Side-chain replacements in a nanobody against 4a-hydroxytetrahydrobiopterin dehydratase

The target is 4a-hydroxytetrahydrobiopterin dehydratase from Candidatus Amesbacteria, possibly just one domain of it. The site spans a strand, neighboring helices and loops, and mixes hydrophobic and charged side chains.

Target sequence: MVDDWKPEKGKLVRELILEDFDAAVKLVNRIAVIAGELDHHPDIRIYDYKKLRIELYSHKEKRVTEKDWELAQRIEELLQFNGGQVKA

Starting nanobody, 123 residues: QVQLQESGGGLVQAGSSLRLACAATGSFLGDVLIGWYRQAPGKQRGMVAIINAGGRTTYADSVKGRFTISRDNAKNTVYLQMNSLKPEDTATYYCHAQLFMRKDNEIKIFEYWGQGTQVTVSS

Here is the predicted structure of the unmutated complex.
């Protein structure tokens, strides 16, 4: 959910836990495609073997912009494509 | 789980058209990222086209303007319309579905492949 993106030190941050390292790498690859389409790239860190931290920020504007929120929304669309009906 | 069944492949002349279909069964088909990949002998499997649940599409450069991916959610089917076929398009075409599912604050990936359908384009 886009609501899970939190402001932190002037950036927009998303923390995710994948099932393993391979899944984290595959999600990063899907994000890379979206970033290329938008010509707007996140900072991405895979750490602790399966944790993924994504930071969004617009360097030219020195703030979070509408491009950052567009990228966040596109990333969340990947996560909302679950294999089943999920309550909440 | 999800099962994917491709159809529509065959042997055609260069310049012809084909329409591939990927029929999907299972509980989760409207909300997955679905795509077509192809593999020629001795080459790595490569993306041809993908479509998300919202209808957004992405194409490999080699097929842009010639191939069109679409989905019919009522039939749980994704199509690849292939126009102006070239000998270089000869490959086994695979349907692929990828989804990420959130469960207990952990995101799991699920991937499904069809059996493949052969497309052969002769000069």
């Amino acid at each position: 959910m886009v609501d899970d993106w939190k402001p932190e030190k002037g950036k927009l941050v998303r923390e995710l836990i994948l099932e393993d390292f391979d899944a984290a790498v595959k999600l990063v690859n899907r994000i890379a495609v979206i970033a290329g389409e938008l010509d707007h790239h996140p900072d991405i860190r895979i750490y602790d073997y399966k944790k993924l931290r994504i930071e969004l920020y617009s360097h030219k504007e020195k703030r979070v912009t509408e491009k950052d929120w567009e990228l966040a929304q596109r990333i969340e669309e990947l996560l909302q494509f679950n294999g089943g009906q999920v309550k909440a | 789980q999800v099962q994917l069944q491709e159809s529509g492949g065959g042997l055609v002349q260069a310049g012809s058209s084909l329409r591939l279909a990927c029929a999907a069964t299972g509980s989760f088909l409207g909300d997955v990222l679905i795509g077509w990949y192809r593999q020629a002998p001795g080459k790595q499997r490569g993306m041809v086209a993908i479509i998300n649940a919202g209808g957004r599409t992405t194409y490999a450069d080699s097929v842009k303007g010639r191939f069109t991916i679409s989905r019919d959610n009522a039939k749980n089917t994704v199509y690849l319309q292939m126009n102006s076929l070239k000998p270089e398009d000869t490959a086994t075409y695979y349907c692929h579905a990828q989804l990420f599912m959130r469960k207990d604050n952990e995101i799991k990936i699920f991937e499904y492949w069809g059996q493949g359908t052969q497309v052969t384009v002769s000069s």

All structures and binding effects here are computed, not measured, and may be mistaken. Numbering is sequential along each chain, with no antibody scheme. Each candidate is made from, and compared with, the best design so far.

The first candidate, Phe100Trp, is expected to hurt greatly. In the binder's CDR3 loop, Phe100 rests against target Lys26, Leu27 and Arg30 on a helix. With tryptophan the complex cannot be placed reliably, perhaps because the larger ring fits this surface poorly.

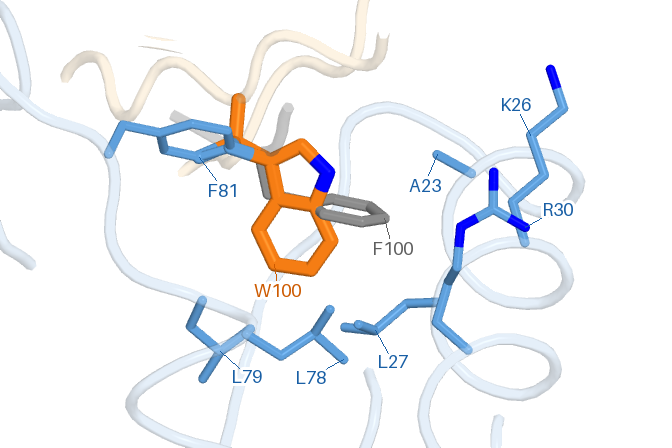
Phe100Trp near target Lys26, Leu27 and Arg30, with the old side chain gray, the new one orange and target residues blue. The close-ups each come from a single predicted structure, whose polar contacts are dashed; the text follows the consensus of the predictions, so the two can differ.

Glu106Arg is also expected to hurt badly. This CDR3 glutamate lies along target Ile17, Leu18 and Glu19 and forms a salt bridge with Lys50. The variant has no dependable binding geometry, plausibly because reversing the charge turns that attraction into repulsion.

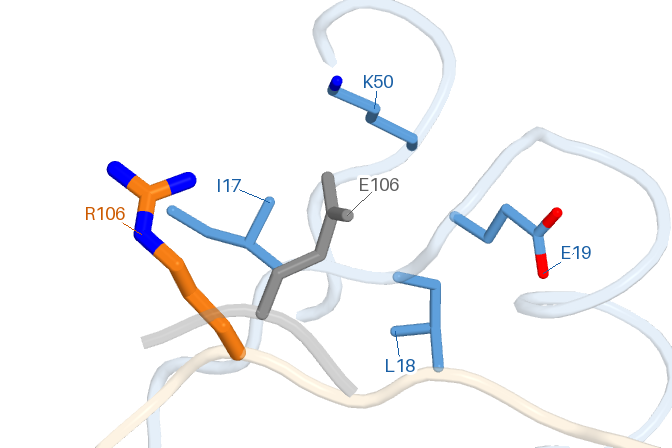
Glu106Arg with target Ile17, Leu18, Glu19 and Lys50.

Phe100Tyr is expected to hurt a great deal, and its position on the target is unresolved. Tyrosine adds only a hydroxyl to the ring, so the surface around target Leu27 may be intolerant of extra length or polarity.

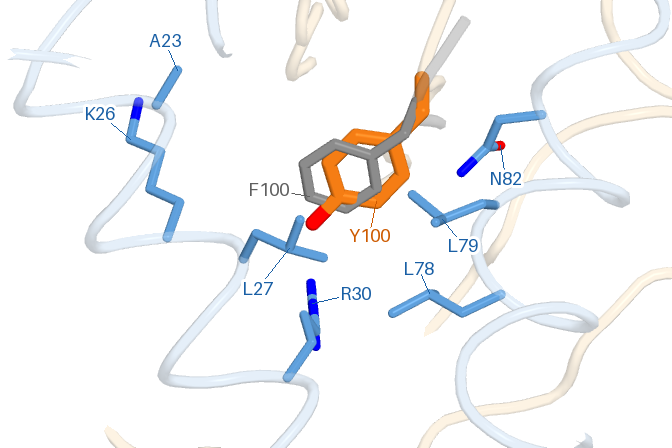
Phe100Tyr near target Lys26, Leu27 and Arg30.

Ser27Arg, in CDR1, is expected to hurt. The serine has no consistent target contact, whereas arginine hydrogen-bonds to the backbone of target Asn82. The binder shifts: its Tyr37 gains a hydrogen bond to target Arg30 and its Arg56 a salt bridge with Glu77, while its Glu106 leaves Glu19. The new bonds apparently do not make up for the rearrangement.

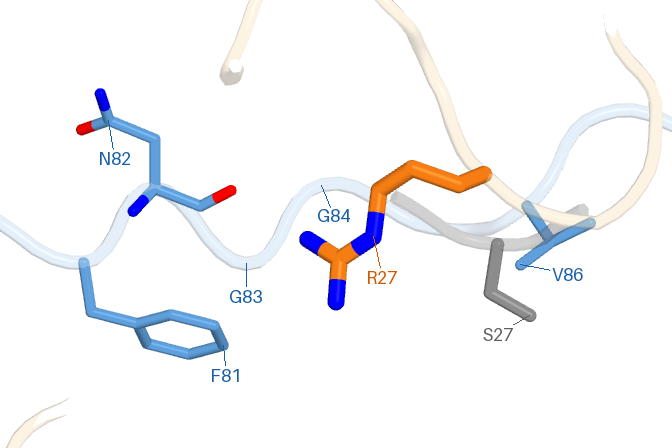
Ser27Arg near target Phe81 and Asn82, with the old binder laid onto the new pose.

For Asn52Asp+Phe100Lys, the replacements are expected to hurt severely, and no reliable complex emerges. Asn52 in CDR2 has no stable contact to lose, while lysine at 100 would bring positive charge beside target Lys26 and Arg30. That looks unfavorable, but the two effects are not separated.

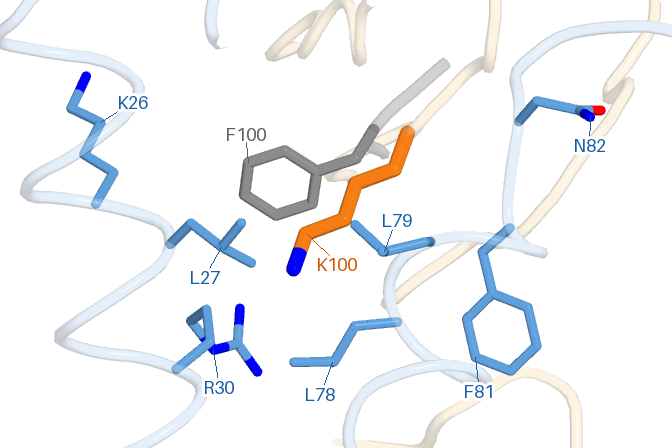
Phe100Lys near target Lys26, Leu27 and Arg30, with the variant laid onto the earlier pose.

Phe28Leu+Arg56Asp is expected to hurt greatly. Phe28 in CDR1 makes no lasting target contact, and Arg56 in CDR2 leans on the like-charged target Arg74. Aspartate might seem a better partner, but target Glu37 and Glu77 are also nearby. The binding geometry becomes uncertain, and either replacement could be responsible.

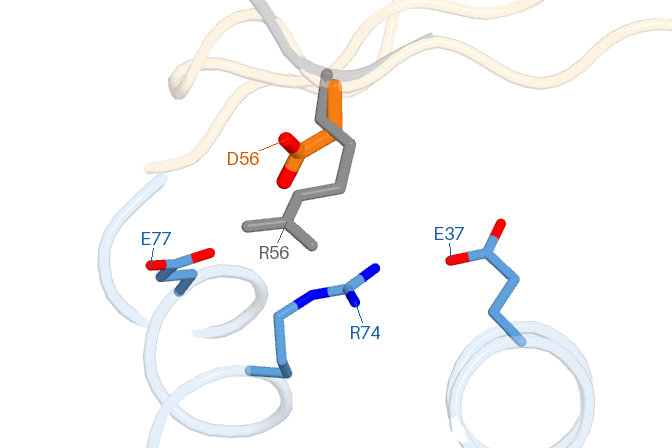
Arg56Asp with target Glu37, Arg74 and Glu77, the variant laid onto the earlier pose.

Asp31Glu is expected to hurt. The CDR1 aspartate has no regular partner at this stage, while the longer glutamate reaches target Glu77 and Leu78. Bringing two negative charges together probably costs more than the added contact returns.

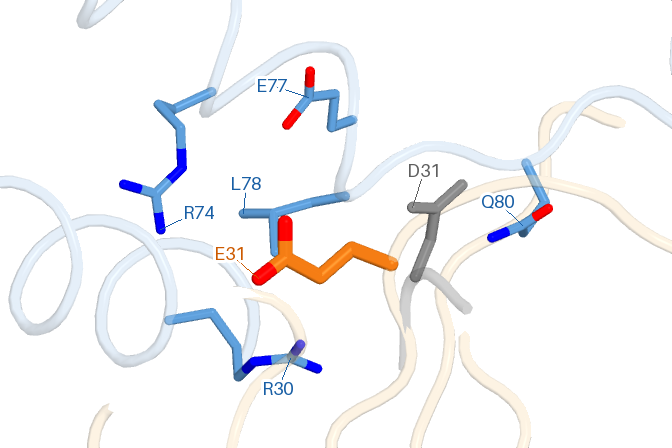
Asp31Glu near target Glu77 and Leu78, with the old binder laid onto the new pose.

Arg102Asn+Ile107Ala, both in CDR3, is expected to hurt badly. Arg102 sits near the like-charged target Arg14. Ile107 nestles against target Leu16, Leu18 and Leu79, with backbone hydrogen bonds to Ile17 and Glu19. The variant finds no convincing placement. Alanine may leave the leucines poorly covered, though the loss of arginine could matter too.

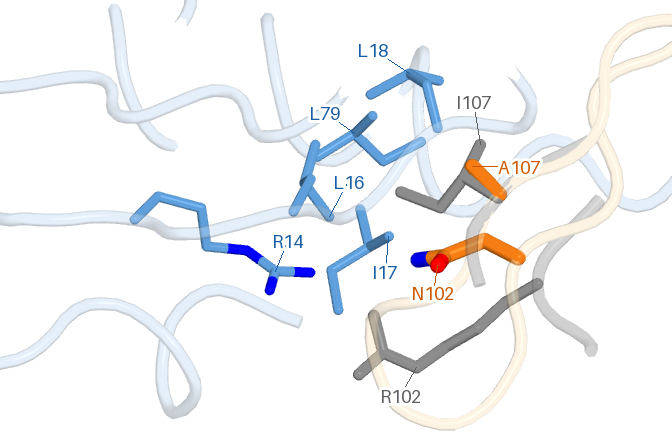
Arg102Asn+Ile107Ala with target Arg14, Leu16, Leu18 and Leu79.

Ile107Val is expected to help, and it becomes the best design so far. Valine keeps the leucine contacts and the backbone bond to target Ile17, but not the one to Glu19. Binder Arg102 now touches target Leu79, and binder Asn105 hydrogen-bonds to Arg14 and the Ile17 backbone. Binder Glu106 gives up Ile17, Glu19 and its Lys50 salt bridge. A slightly smaller branched side chain seems to let the loop settle differently along the strand while still covering the hydrophobic patch.

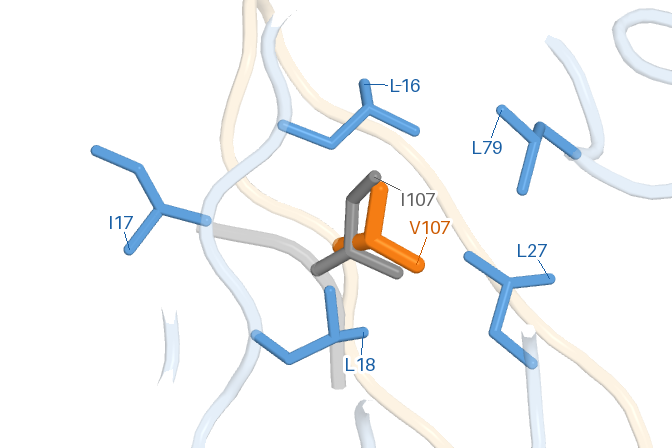
Ile107Val with target Leu16, Ile17, Leu18 and Leu79.

On the Val107 background, Phe100Trp is again expected to hurt greatly. Phe100 here also touches target Leu79 and makes a backbone hydrogen bond with Gln80. With tryptophan the docking is unreliable, suggesting that the adjusted loop accommodates the bigger ring no better.

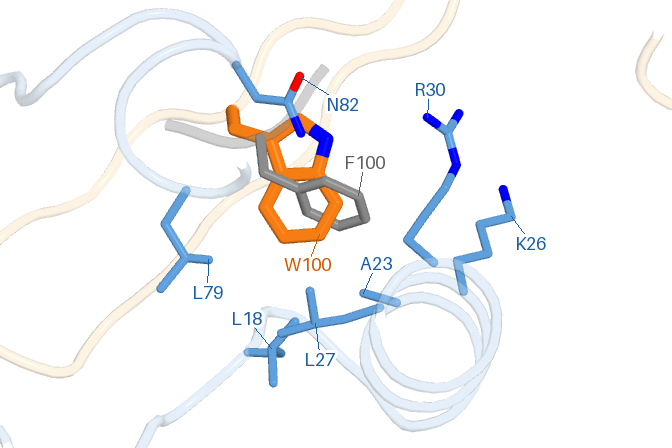
Phe100Trp near target Lys26, Leu27, Arg30 and Leu79.

Arg56Ala+Phe100Trp is expected to hurt severely and gives no trustworthy arrangement. Binder Arg56 only grazes target Val33 and Glu37 at this point. Since Phe100Trp alone does comparable damage, this candidate says little about alanine at 56.

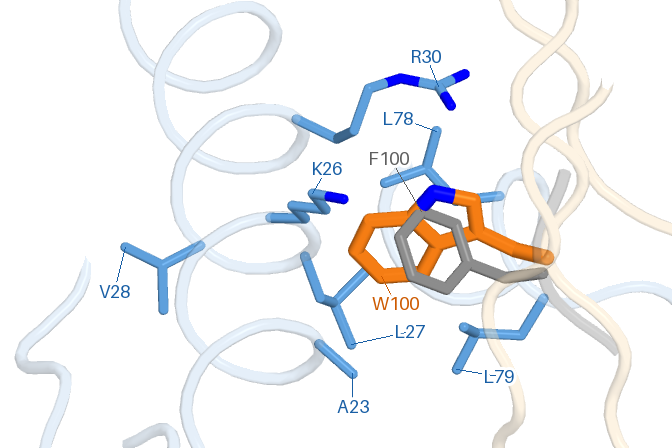
Phe100Trp near target Lys26, Leu27 and Arg30, with the variant laid onto the earlier pose.

Together, Gly54Arg+Lys108Arg are expected to help, and both are carried forward with Val107. In CDR3, Lys108 simply touches target Glu19, whereas arginine adds a salt bridge, for which its broad guanidinium group is well suited. In CDR2, Gly54 has no steady partner, and arginine lies against target Arg74 despite their like charges. The salt bridge is the easier gain to rationalize, but neither replacement is tested alone.

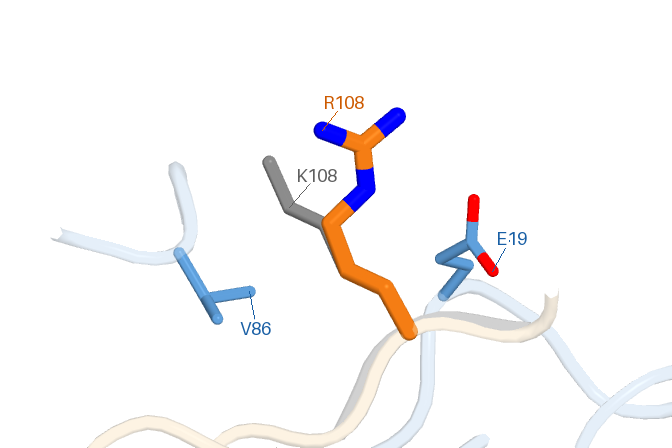
Lys108Arg with target Glu19 and Val86.

Asn52His+Glu111Thr is expected to hurt a great deal. Binder Asn52 brushes target Val33 and Glu37, and Glu111 in CDR3 forms a salt bridge with target Lys26. Threonine cannot supply that charge and histidine adds bulk. Either could explain why the complex is no longer well defined.

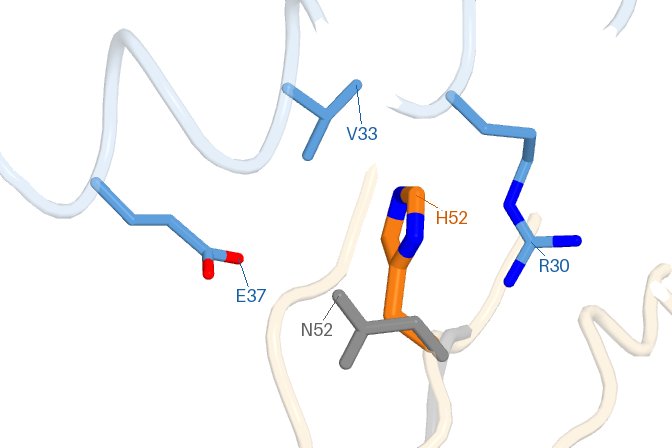
Asn52His near target Arg30, Val33 and Glu37, with the variant laid onto the earlier pose.

Gln98Glu, in CDR3, is expected to hurt. Glutamine only skims target Lys26 and Arg30, while glutamate forms a salt bridge with Arg30. However, binder Asp31, which by now pairs with Arg30 and touches Leu78, loses both interactions, and binder Leu29 loses its backbone bond to target Gln80. Binder Arg54 reaches target Glu77, and binder Arg56 approaches Arg74. The new acid appears to compete for an arginine that already has a partner.

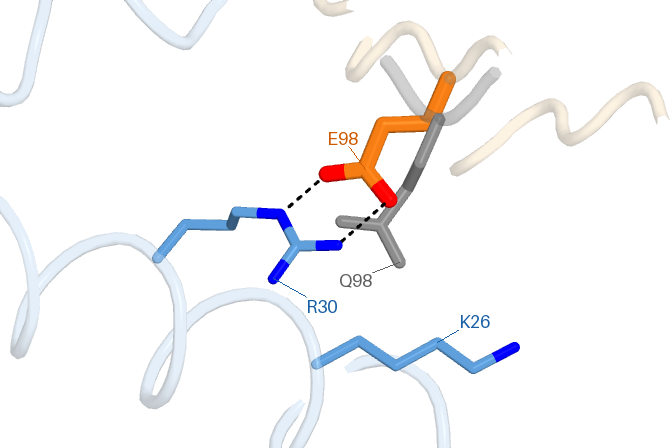
Gln98Glu with target Lys26 and Arg30.

With Gln98Glu+Arg102Lys, the change is expected to hurt greatly. Glu98 again pairs with target Arg30. Lys102 retains what arginine has: salt bridges with target Asp4 and Glu76, proximity to Arg14, contact with Leu79, and backbone bonds with Gln80 and Asn82. The larger setback than with Gln98Glu alone suggests that arginine is preferable at 102, although the contacts do not show why.

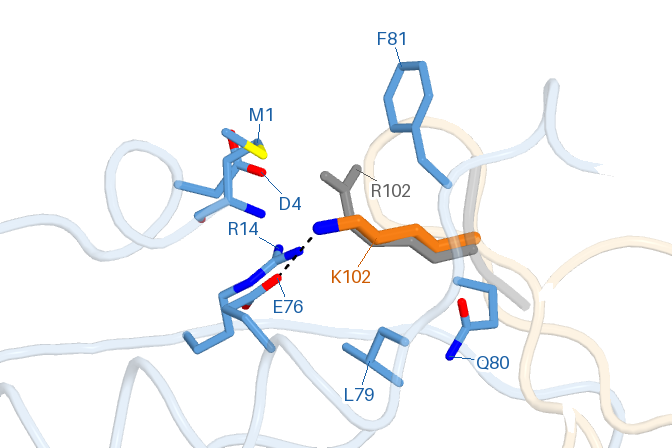
Arg102Lys near target Asp4, Arg14, Glu76 and Leu79.

Asp31Pro is expected to hurt badly. Binder Asp31 holds target Arg30 through a salt bridge and a backbone hydrogen bond, and touches Leu78. Proline, which has neither a charge nor a backbone NH, meets Gln80 instead. The binder shifts, its Leu29 loses the bond to target Gln80, and its Arg56 displaces Arg54 beside target Arg74. The aspartate probably helps hold CDR1 in place.

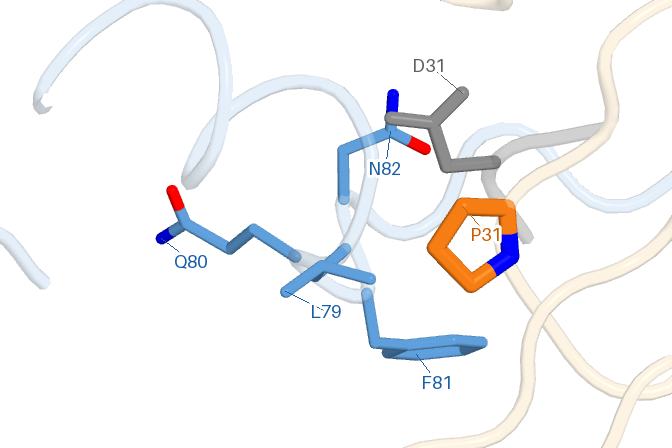
Asp31Pro near target Gln80 and Phe81, with the old binder laid onto the new pose.

Asn52Thr+Phe100Trp is expected to hurt severely. Like asparagine, Thr52 makes only glancing contact, with target Arg30 and Glu37 instead of Val33 and Glu37. Trp100 keeps target Lys26 and Leu27 and adds Leu78, and binder Met101 reaches Phe81. Yet binder residues 29, 100 and 102 lose their backbone bonds to target Gln80. This fits the idea that the larger ring disturbs its surroundings, though threonine may contribute.

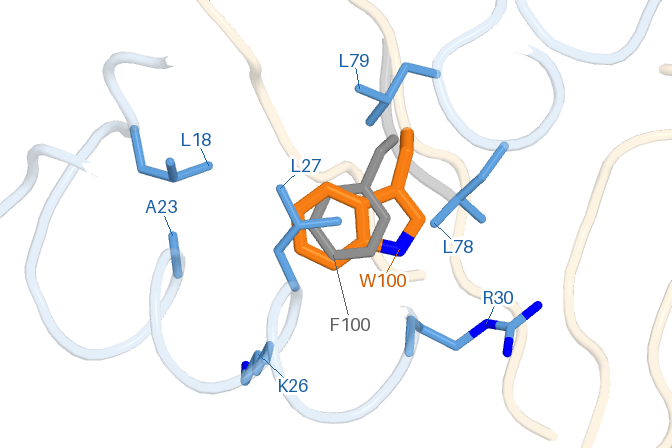
Phe100Trp near target Lys26, Leu27 and Leu78.

The best design overall carries Gly54Arg+Ile107Val+Lys108Arg. It is predicted to be far better than the starting nanobody, with moderate confidence in the modelled interface.

Final sequence: QVQLQESGGGLVQAGSSLRLACAATGSFLGDVLIGWYRQAPGKQRGMVAIINARGRTTYADSVKGRFTISRDNAKNTVYLQMNSLKPEDTATYYCHAQLFMRKDNEVRIFEYWGQGTQVTVSS

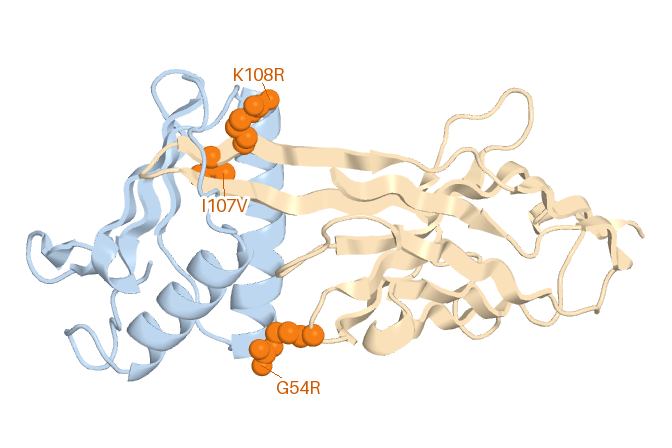
The whole final complex, with the target pale blue, the binder pale orange and side chains that differ from the start as orange spheres.

Against this target, the predictions favor an interface carried mainly by CDR3, with closely fitted hydrophobic side chains. Binder position 100 suits phenylalanine against target Lys26 and Leu27, and position 107 suits valine against Leu16, Leu18 and Leu79. Backbone hydrogen bonds to target Ile17, Glu19, Gln80 and Asn82 secure the loops.

Around that core, the favored design matches charges: binder Asp31 with target Arg30, Arg56 with Glu37, Arg102 with Asp4 and Glu76, Arg108 with Glu19, and Glu111 with Lys26. Arg54 is at least tolerated beside target Arg74, but its benefit cannot be separated from that of Arg108.

The predictions argue against tryptophan or tyrosine at binder position 100, arginine at 27 or 106, glutamate or proline at 31, and an acid at 98 that competes for target Arg30. They favor judging a new salt bridge or larger contact surface by what it displaces as well as by what it adds.